# Exploring a minibinder interface, mutation by mutation

The target is the mycothiol-dependent maleylpyruvate isomerase metal-binding domain-containing protein from Actinomycetes.

Target sequence: MTIEDRLTTLDTLWSVWAEHGLAMADEHWVRPTRLGTWDVRSLYAHVGSWPLAFTSLVDRVRDAEPTHATAAALLRDFNTPDGSANRLRDWSAARALEDAAKYTTEQMVEQFASAGPRAIATARQLGPVAVDYFGQAILRLDEAVSIGIVEATVHLLDLHRALGQAPNVPADGLAHTTALLAEMAPPVDFIEAATGRSAADLFPVLT

Starting binder sequence: MSFLKELYKSLSEEEKSDFMNLLFMIYAFLKDILDKAEADEDADPELVEEVREMLEDFSDLMNDVFADEPIPLIEI

Here is the predicted structure of the unmutated complex.
Amino acid sequence: MTIEDRLTTLDTLWSVWAEHGLAMADEHWVRPTRLGTWDVRSLYAHVGSWPLAFTSLVDRVRDAEPTHATAAALLRDFNTPDGSANRLRDWSAARALEDAAKYTTEQMVEQFASAGPRAIATARQLGPVAVDYFGQAILRLDEAVSIGIVEATVHLLDLHRALGQAPNVPADGLAHTTALLAEMAPPVDFIEAATGRSAADLFPVLT
Amino acid sequence: MSFLKELYKSLSEEEKSDFMNLLFMIYAFLKDILDKAEADEDADPELVEEVREMLEDFSDLMNDVFADEPIPLIEI
Repeated sequence: MTIEDRLTTLDTLWSVWAEHGLAMADEHWVRPTRLGTWDVRSLYAHVGSWPLAFTSLVDRVRDAEPTHATAAALLRDFNTPDGSANRLRDWSAARALEDAAKYTTEQMVEQFASAGPRAIATARQLGPVAVDYFGQAILRLDEAVSIGIVEATVHLLDLHRALGQAPNVPADGLAHTTALLAEMAPPVDFIEAATGRSAADLFPVLT
Repeated sequence: MSFLKELYKSLSEEEKSDFMNLLFMIYAFLKDILDKAEADEDADPELVEEVREMLEDFSDLMNDVFADEPIPLIEI
């Protein structure tokens, strides 16, 4: 998937998030999700940090080698017992609650509807650069975009579950997320399990 | 507005990213120490509580410093 294909996919995913925010009634925003203490409002605020943060990517370009060759490599490191995702989990969960309390529903929709298109335009203008991924890694820009796709895709499934809706996710988001999660798994073990040659329990590959 | 929040806002964008990385590494280190202390049956409960309070205080510091900074933290 080219950087342009990834950006188009992410733009489409964020448009779907904006549409949901515009359509949700007050009672939907306070519904629990399957994600611990997060209600729909907290989940929405968490995903909205991506378009907000990505508007400033021009300031994060680095003349340095990536610390990780791929998004899958970074996500694999984050998801180890010693990884930053596991170590930062409580802080990131609390941050979503604070952001949900800080923003109005209109402001949260604008994260996707207004900041989203600006972030995509910024990323297109930058091209094939390495960026400091918000103090967490140095990645090629297309790989940073792939992390945004995974977050927007997986959490859209969580949102649909909380709203009692059938999954309805852009096909390119599903395809890219599926390919990335498969890349995170040990390939021989994954192939043998997926073809019924092994009963190994490989899931979850990302928590 | 706290002193560290004001200092952070005065930093260049490269310095801000370095500062984020530094604070995230400190948080991860404290969390690792706390997890190990909580798992250790022989650990002094008062020392474990002191580590927990350090982590909570550091979390509050990060919340204050980054209050206006959107940081896309991976959380699935």

All structures and outcomes here are model predictions, with no experimental test behind them.

## The binder's helices and C-terminal tail

What does reversing a charge on the binder's helix 2, K31D, do?

Prediction: it is expected to enhance affinity, and this variant becomes the incumbent, the design to beat. Lys31 pairs with the target's Asp90 but lies against its positive Arg87. Asp31 forms a salt bridge with Arg87 instead, which apparently outweighs any repulsion from Asp90.

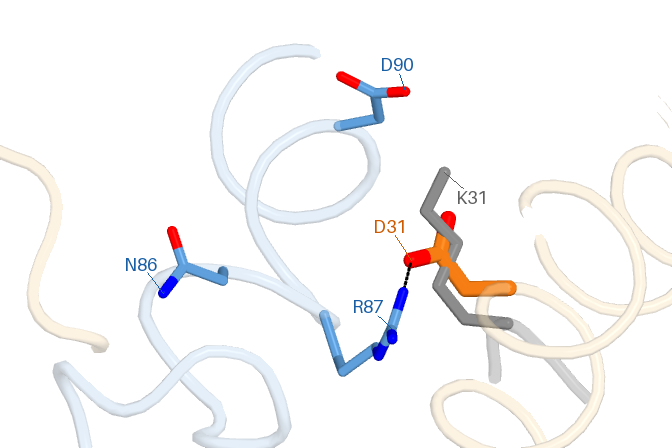
K31D beside the target's Arg87 and Asp90, with the old side chain gray, the new one orange and target residues blue. The close-ups each come from a single predicted structure, whose polar contacts are dashed; the text counts only contacts that most of the models share.

How does the binder fare with Y27D in helix 2 and N63I in helix 3?

Prediction: binding is greatly reduced. Tyr27 rests against the target's Arg87, Leu88 and Trp91, whereas aspartate only grazes Arg87. Ile63 still touches the target's Trp91 and Glu98 but gives up hydrogen bonds to both. Either loss could be responsible.

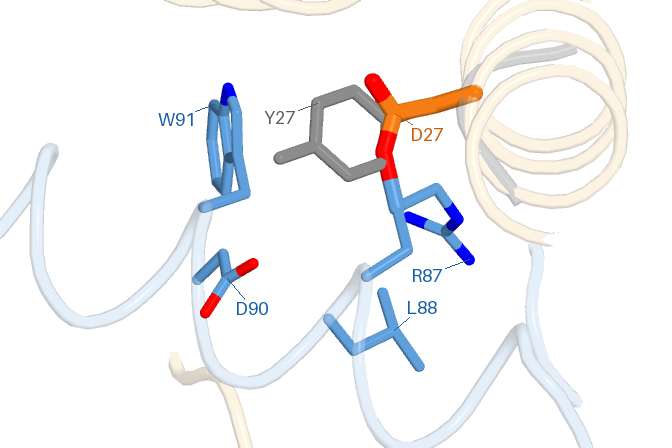
Y27D with the target's Arg87, Leu88 and Trp91.

What about A67P, where the binder's tail leaves helix 3?

Prediction: the variant scores far below the incumbent. Proline keeps the backbone hydrogen bond to the target's Lys102 and adds one to Arg95, while the binder's Ile71 replaces Phe66 against the target's Trp91. These contacts hardly explain the drop; proline's rigid ring may strain the turn.

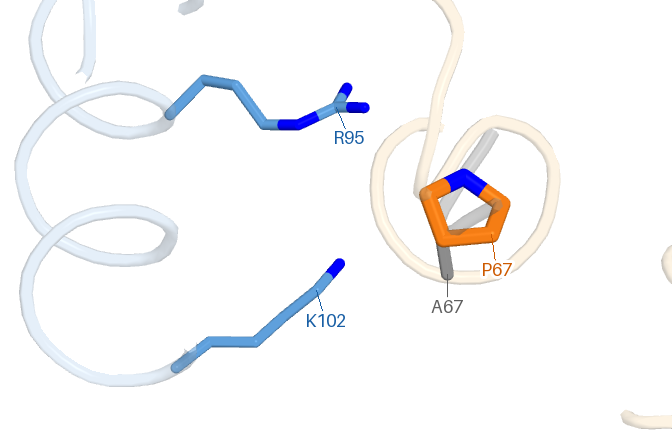
A67P near the target's Arg95 and Lys102.

Further along the tail, what is the effect of P72K?

Prediction: it is expected to reduce affinity. Pro72 nestles among the target's Trp50, Ala53 and Phe134. Lysine gains hydrogen bonds to the target's His46 and Ser49 but leaves Phe134, suggesting that this site prefers a compact, nonpolar ring.

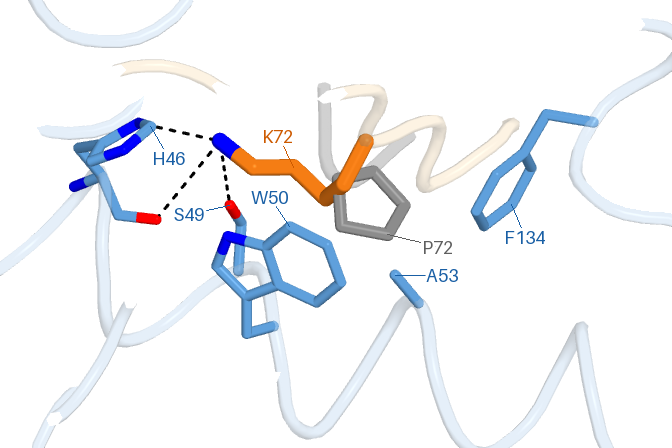
P72K among the target's His46, Ser49, Trp50, Ala53 and Phe134.

## Around the target's Arg87

What happens when helix 2 takes a longer side chain, A28R?

Prediction: binding is essentially unchanged, and Ala28 stays. Alanine touches only the target's Arg87; arginine also reaches Leu88 and the backbone of Asp82. The binder's Tyr27 meanwhile loses its hydrogen bond to the target's Trp91 backbone, perhaps offsetting the gain.

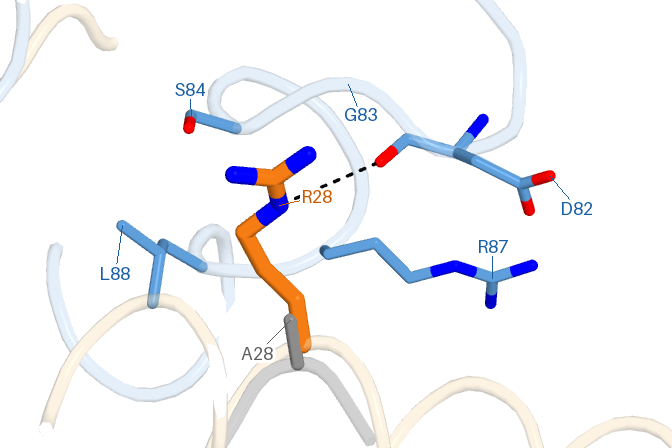
A28R beside the target's Asp82, Arg87 and Leu88.

And if one aromatic residue replaces another next door, Y27W?

Prediction: this is expected to be a much weaker binder. Tryptophan still meets the target's Leu88 and Trp91, but no longer lies against Arg87, and its hydrogen bond goes to the backbone of Arg87 instead of Trp91. Tyrosine's particular shape and hydroxyl seem to matter.

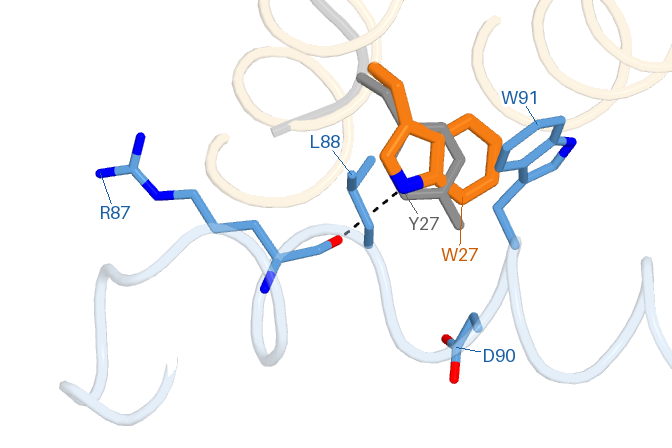
Y27W with the target's Arg87, Leu88 and Trp91.

How does D32I, also in helix 2, compare?

Prediction: it is harmless but no improvement, so Asp32 remains. Aspartate forms a salt bridge with the target's Arg87 while sitting near the negative Asp82. Isoleucine touches both without a charge, plausibly shedding attraction and repulsion in equal measure.

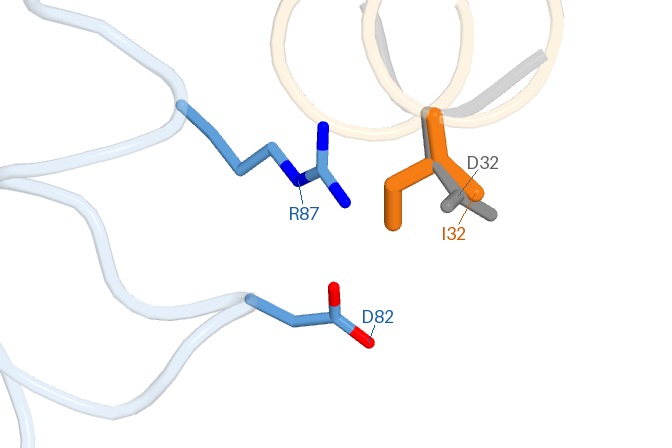
D32I next to the target's Asp82 and Arg87.

## The end of the tail and the helical face

What follows from two mutations in the tail, L73V and I76R?

Prediction: binding is reduced. Val73 keeps leucine's contacts with the target's Trp91 and Ser92 but loses Leu88. Arg76 abandons isoleucine's place against the target's Glu151, Val154 and Leu206 and settles by the similarly positive Arg89. That displacement looks costlier, though neither mutation is tested alone.

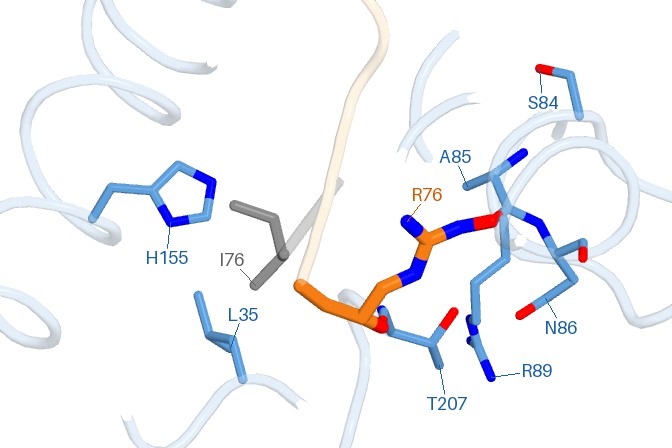
I76R with the target's Arg89, His155 and Thr207.

Where does D31V, together with S59D in helix 3, leave the binder?

Prediction: it scores below the incumbent. Val31 still touches the target's Arg87 but cannot form a salt bridge, while binder position 59 only brushes the target's Trp91 with either residue. The lost charge pair is a plausible cause, but S59D may contribute.

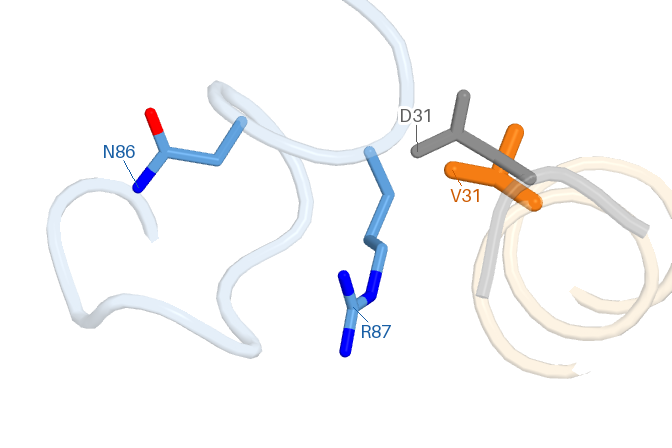
D31V near the target's Asn86 and Arg87.

Suppose an acid is removed from helix 2 and another added to helix 3, with D35N and N63D?

Prediction: the pair is harmful. Asn35 loses aspartate's salt bridge to the target's Arg87 and finds no lasting partner. Asp63 retains a hydrogen bond to the target's Trp91, but brings a negative charge up to Glu98, with which asparagine hydrogen-bonds. Both changes may worsen the charge match.

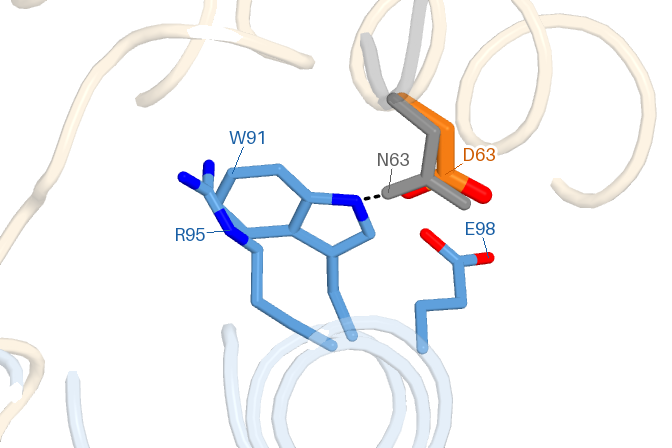
N63D beside the target's Trp91 and Glu98.

What does an aromatic ring near the tail's tip, E75Y, do?

Prediction: binding is improved, and E75Y joins K31D in the incumbent. Like glutamate, tyrosine touches the target's Trp38 and Arg89, and it also covers Ser92 and Ala93. Backbone hydrogen bonds to the target's Glu151 and His155 persist, though the one to His46 goes. The broader packing probably accounts for the gain.

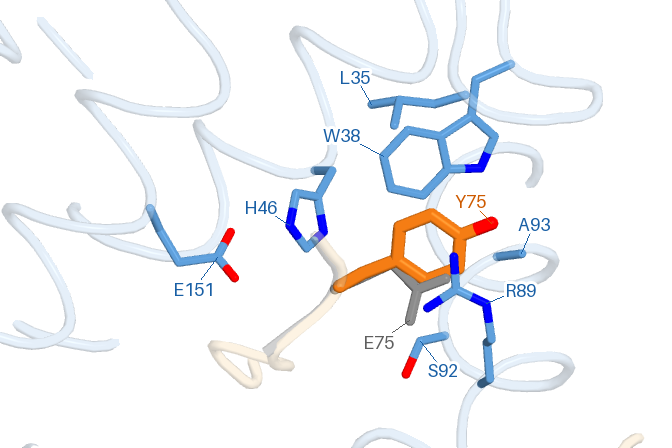
E75Y among the target's Trp38, Arg89, Ser92 and Ala93.

## Around the target's Trp91

What comes of F24L in helix 2?

Prediction: the variant is expected to be a weaker binder. Both side chains touch the target's Leu88, Trp91 and Gln136, so the contacts alone give no explanation. The smaller leucine may fill the space less completely.

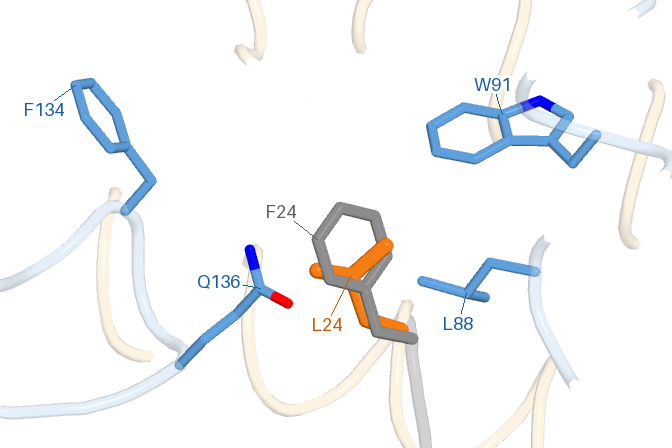
F24L with the target's Leu88, Trp91 and Gln136.

Returning to binder position 32, how does D32M perform?

Prediction: binding is about the same, and Asp32 again stays. Methionine leans on the target's Arg87, dropping both the salt bridge and the close approach to Asp82. As with isoleucine, the effects appear to cancel.

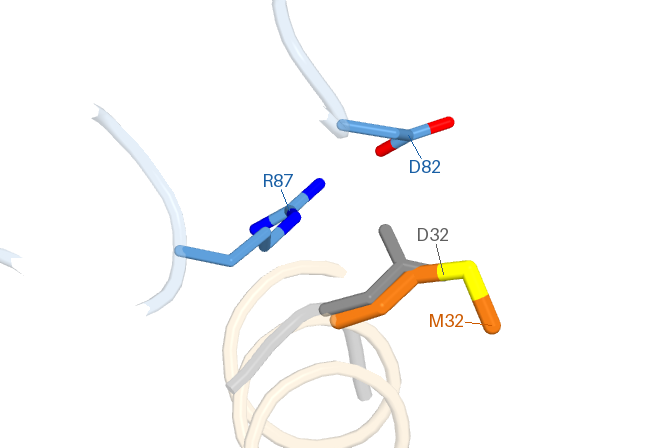
D32M near the target's Asp82 and Arg87.

What if the tail takes a charge through L73E?

Prediction: this is expected to reduce affinity sharply. Leu73 lies against the target's Trp91, Ser92 and Arg95. Glutamate leaves the first two, hydrogen-bonds to His46 and nears the negative Asp99, while the binder's Tyr75 loses some of its packing. A nonpolar anchor here seems to position the neighboring tail.

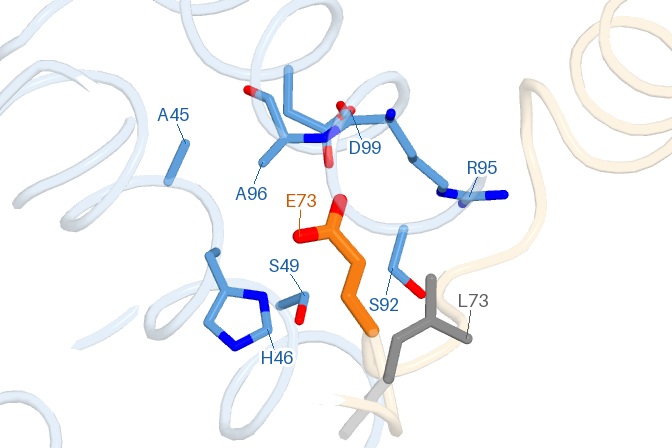
L73E among the target's His46, Ser92, Arg95 and Asp99.

How do Y27E and A67P behave together?

Prediction: the variant scores far below the incumbent. The model cannot place this binder reliably, so nothing can be said of new contacts. Tyrosine's ring, which otherwise rests on the target's Trp91, is gone, but A67P is already very damaging alone, leaving glutamate's share unknown.

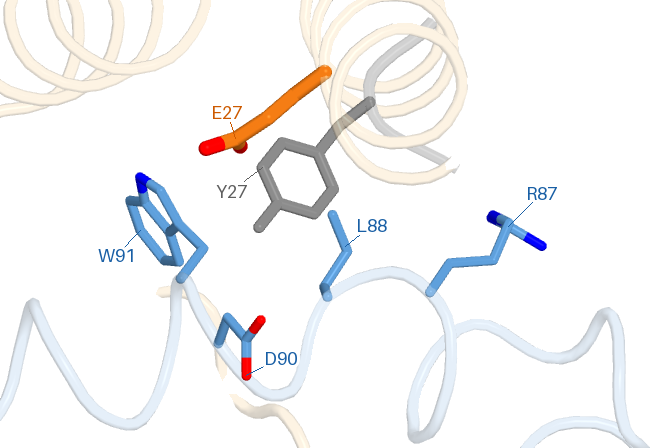
Y27E with the target's Arg87, Leu88 and Trp91.

## Edges of the interface and helix 3

What is the result of E13R in helix 2 with I74F in the tail?

Prediction: binding is effectively unchanged, and neither is kept. Arg13 exchanges likely repulsion from the target's Asp59 for likely repulsion from Arg60. Phe74 keeps isoleucine's contacts with the target's Leu75, Phe78 and Glu151, trading Trp50 for Ile147 and Leu206. Both mutations may be neutral, or they may offset each other.

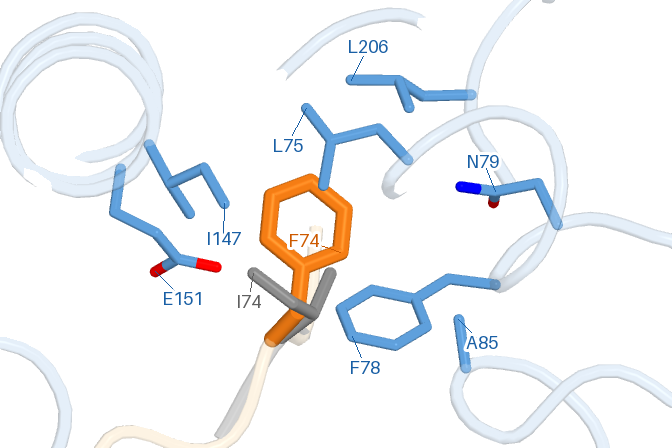
I74F among the target's Leu75, Phe78, Ile147 and Leu206.

And N21E, partway along helix 2?

Prediction: it scores level with the incumbent and is not adopted. Asparagine rests against the target's Gly135, which glutamate hardly reaches. That contact appears to contribute little.

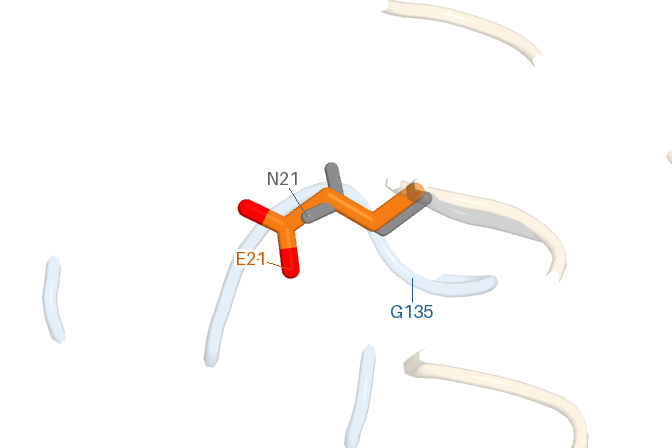
N21E near the target's Gly135.

What do L55K and N63S, both in helix 3, bring?

Prediction: the pair is expected to enhance affinity and is carried forward. Leu55 has no consistent target partner, whereas lysine forms a salt bridge with the target's Asp90. The smaller Ser63 preserves hydrogen bonds to the target's Trp91 and Glu98, and the binder's Ser59 and Ile71 gain contact with Trp91. The salt bridge and a closer fit could each help; their effects are not separated.

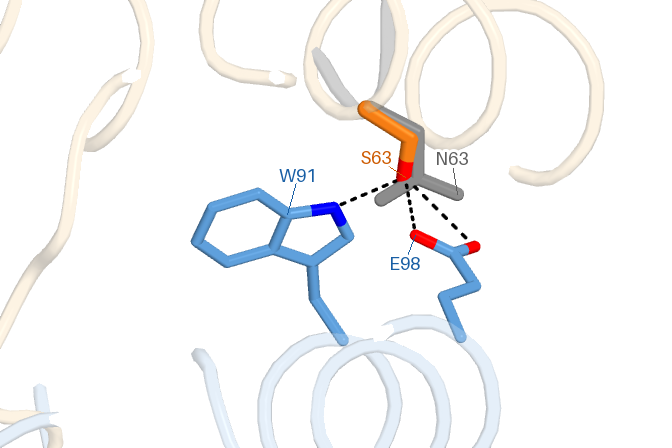
N63S beside the target's Trp91 and Glu98.

## What the target wants from a binder

The best design carries K31D, L55K, N63S and E75Y. It is predicted to bind far better than the starting design, with a confidently modelled interface.

Final binder sequence: MSFLKELYKSLSEEEKSDFMNLLFMIYAFLDDILDKAEADEDADPELVEEVREMKEDFSDLMSDVFADEPIPLIYI

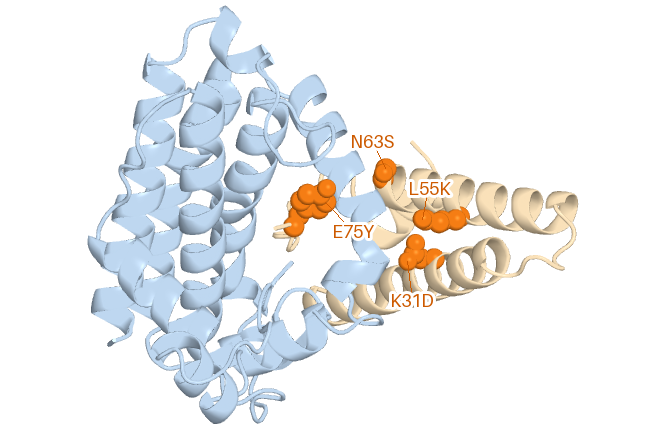
The final complex, with the target pale blue, the binder pale orange and side chains that differ from the start as orange spheres.

The predictions favor surrounding the target's Trp91 with the binder's Phe24, Tyr27 and Leu73. Even conservative swaps, leucine at 24 or tryptophan at 27, are expected to cost affinity.

They also favor matched charges: aspartate at binder position 31, and probably 35, facing the target's Arg87, and lysine at 55 facing its Asp90. A small, neutral hydrogen-bonding residue appears to suit position 63, although the evidence at 35, 55 and 63 comes only from paired mutations. Binder positions 21, 28 and 32 tolerate the substitutions tried.

In the tail, the predictions favor Pro72, a hydrophobic residue at 74, Tyr75 and probably Ile76, so that nonpolar packing accompanies the backbone hydrogen bonds. They argue against proline at 67, lysine at 72, glutamate at 73 and, less certainly, an acid at 27 or arginine at 76.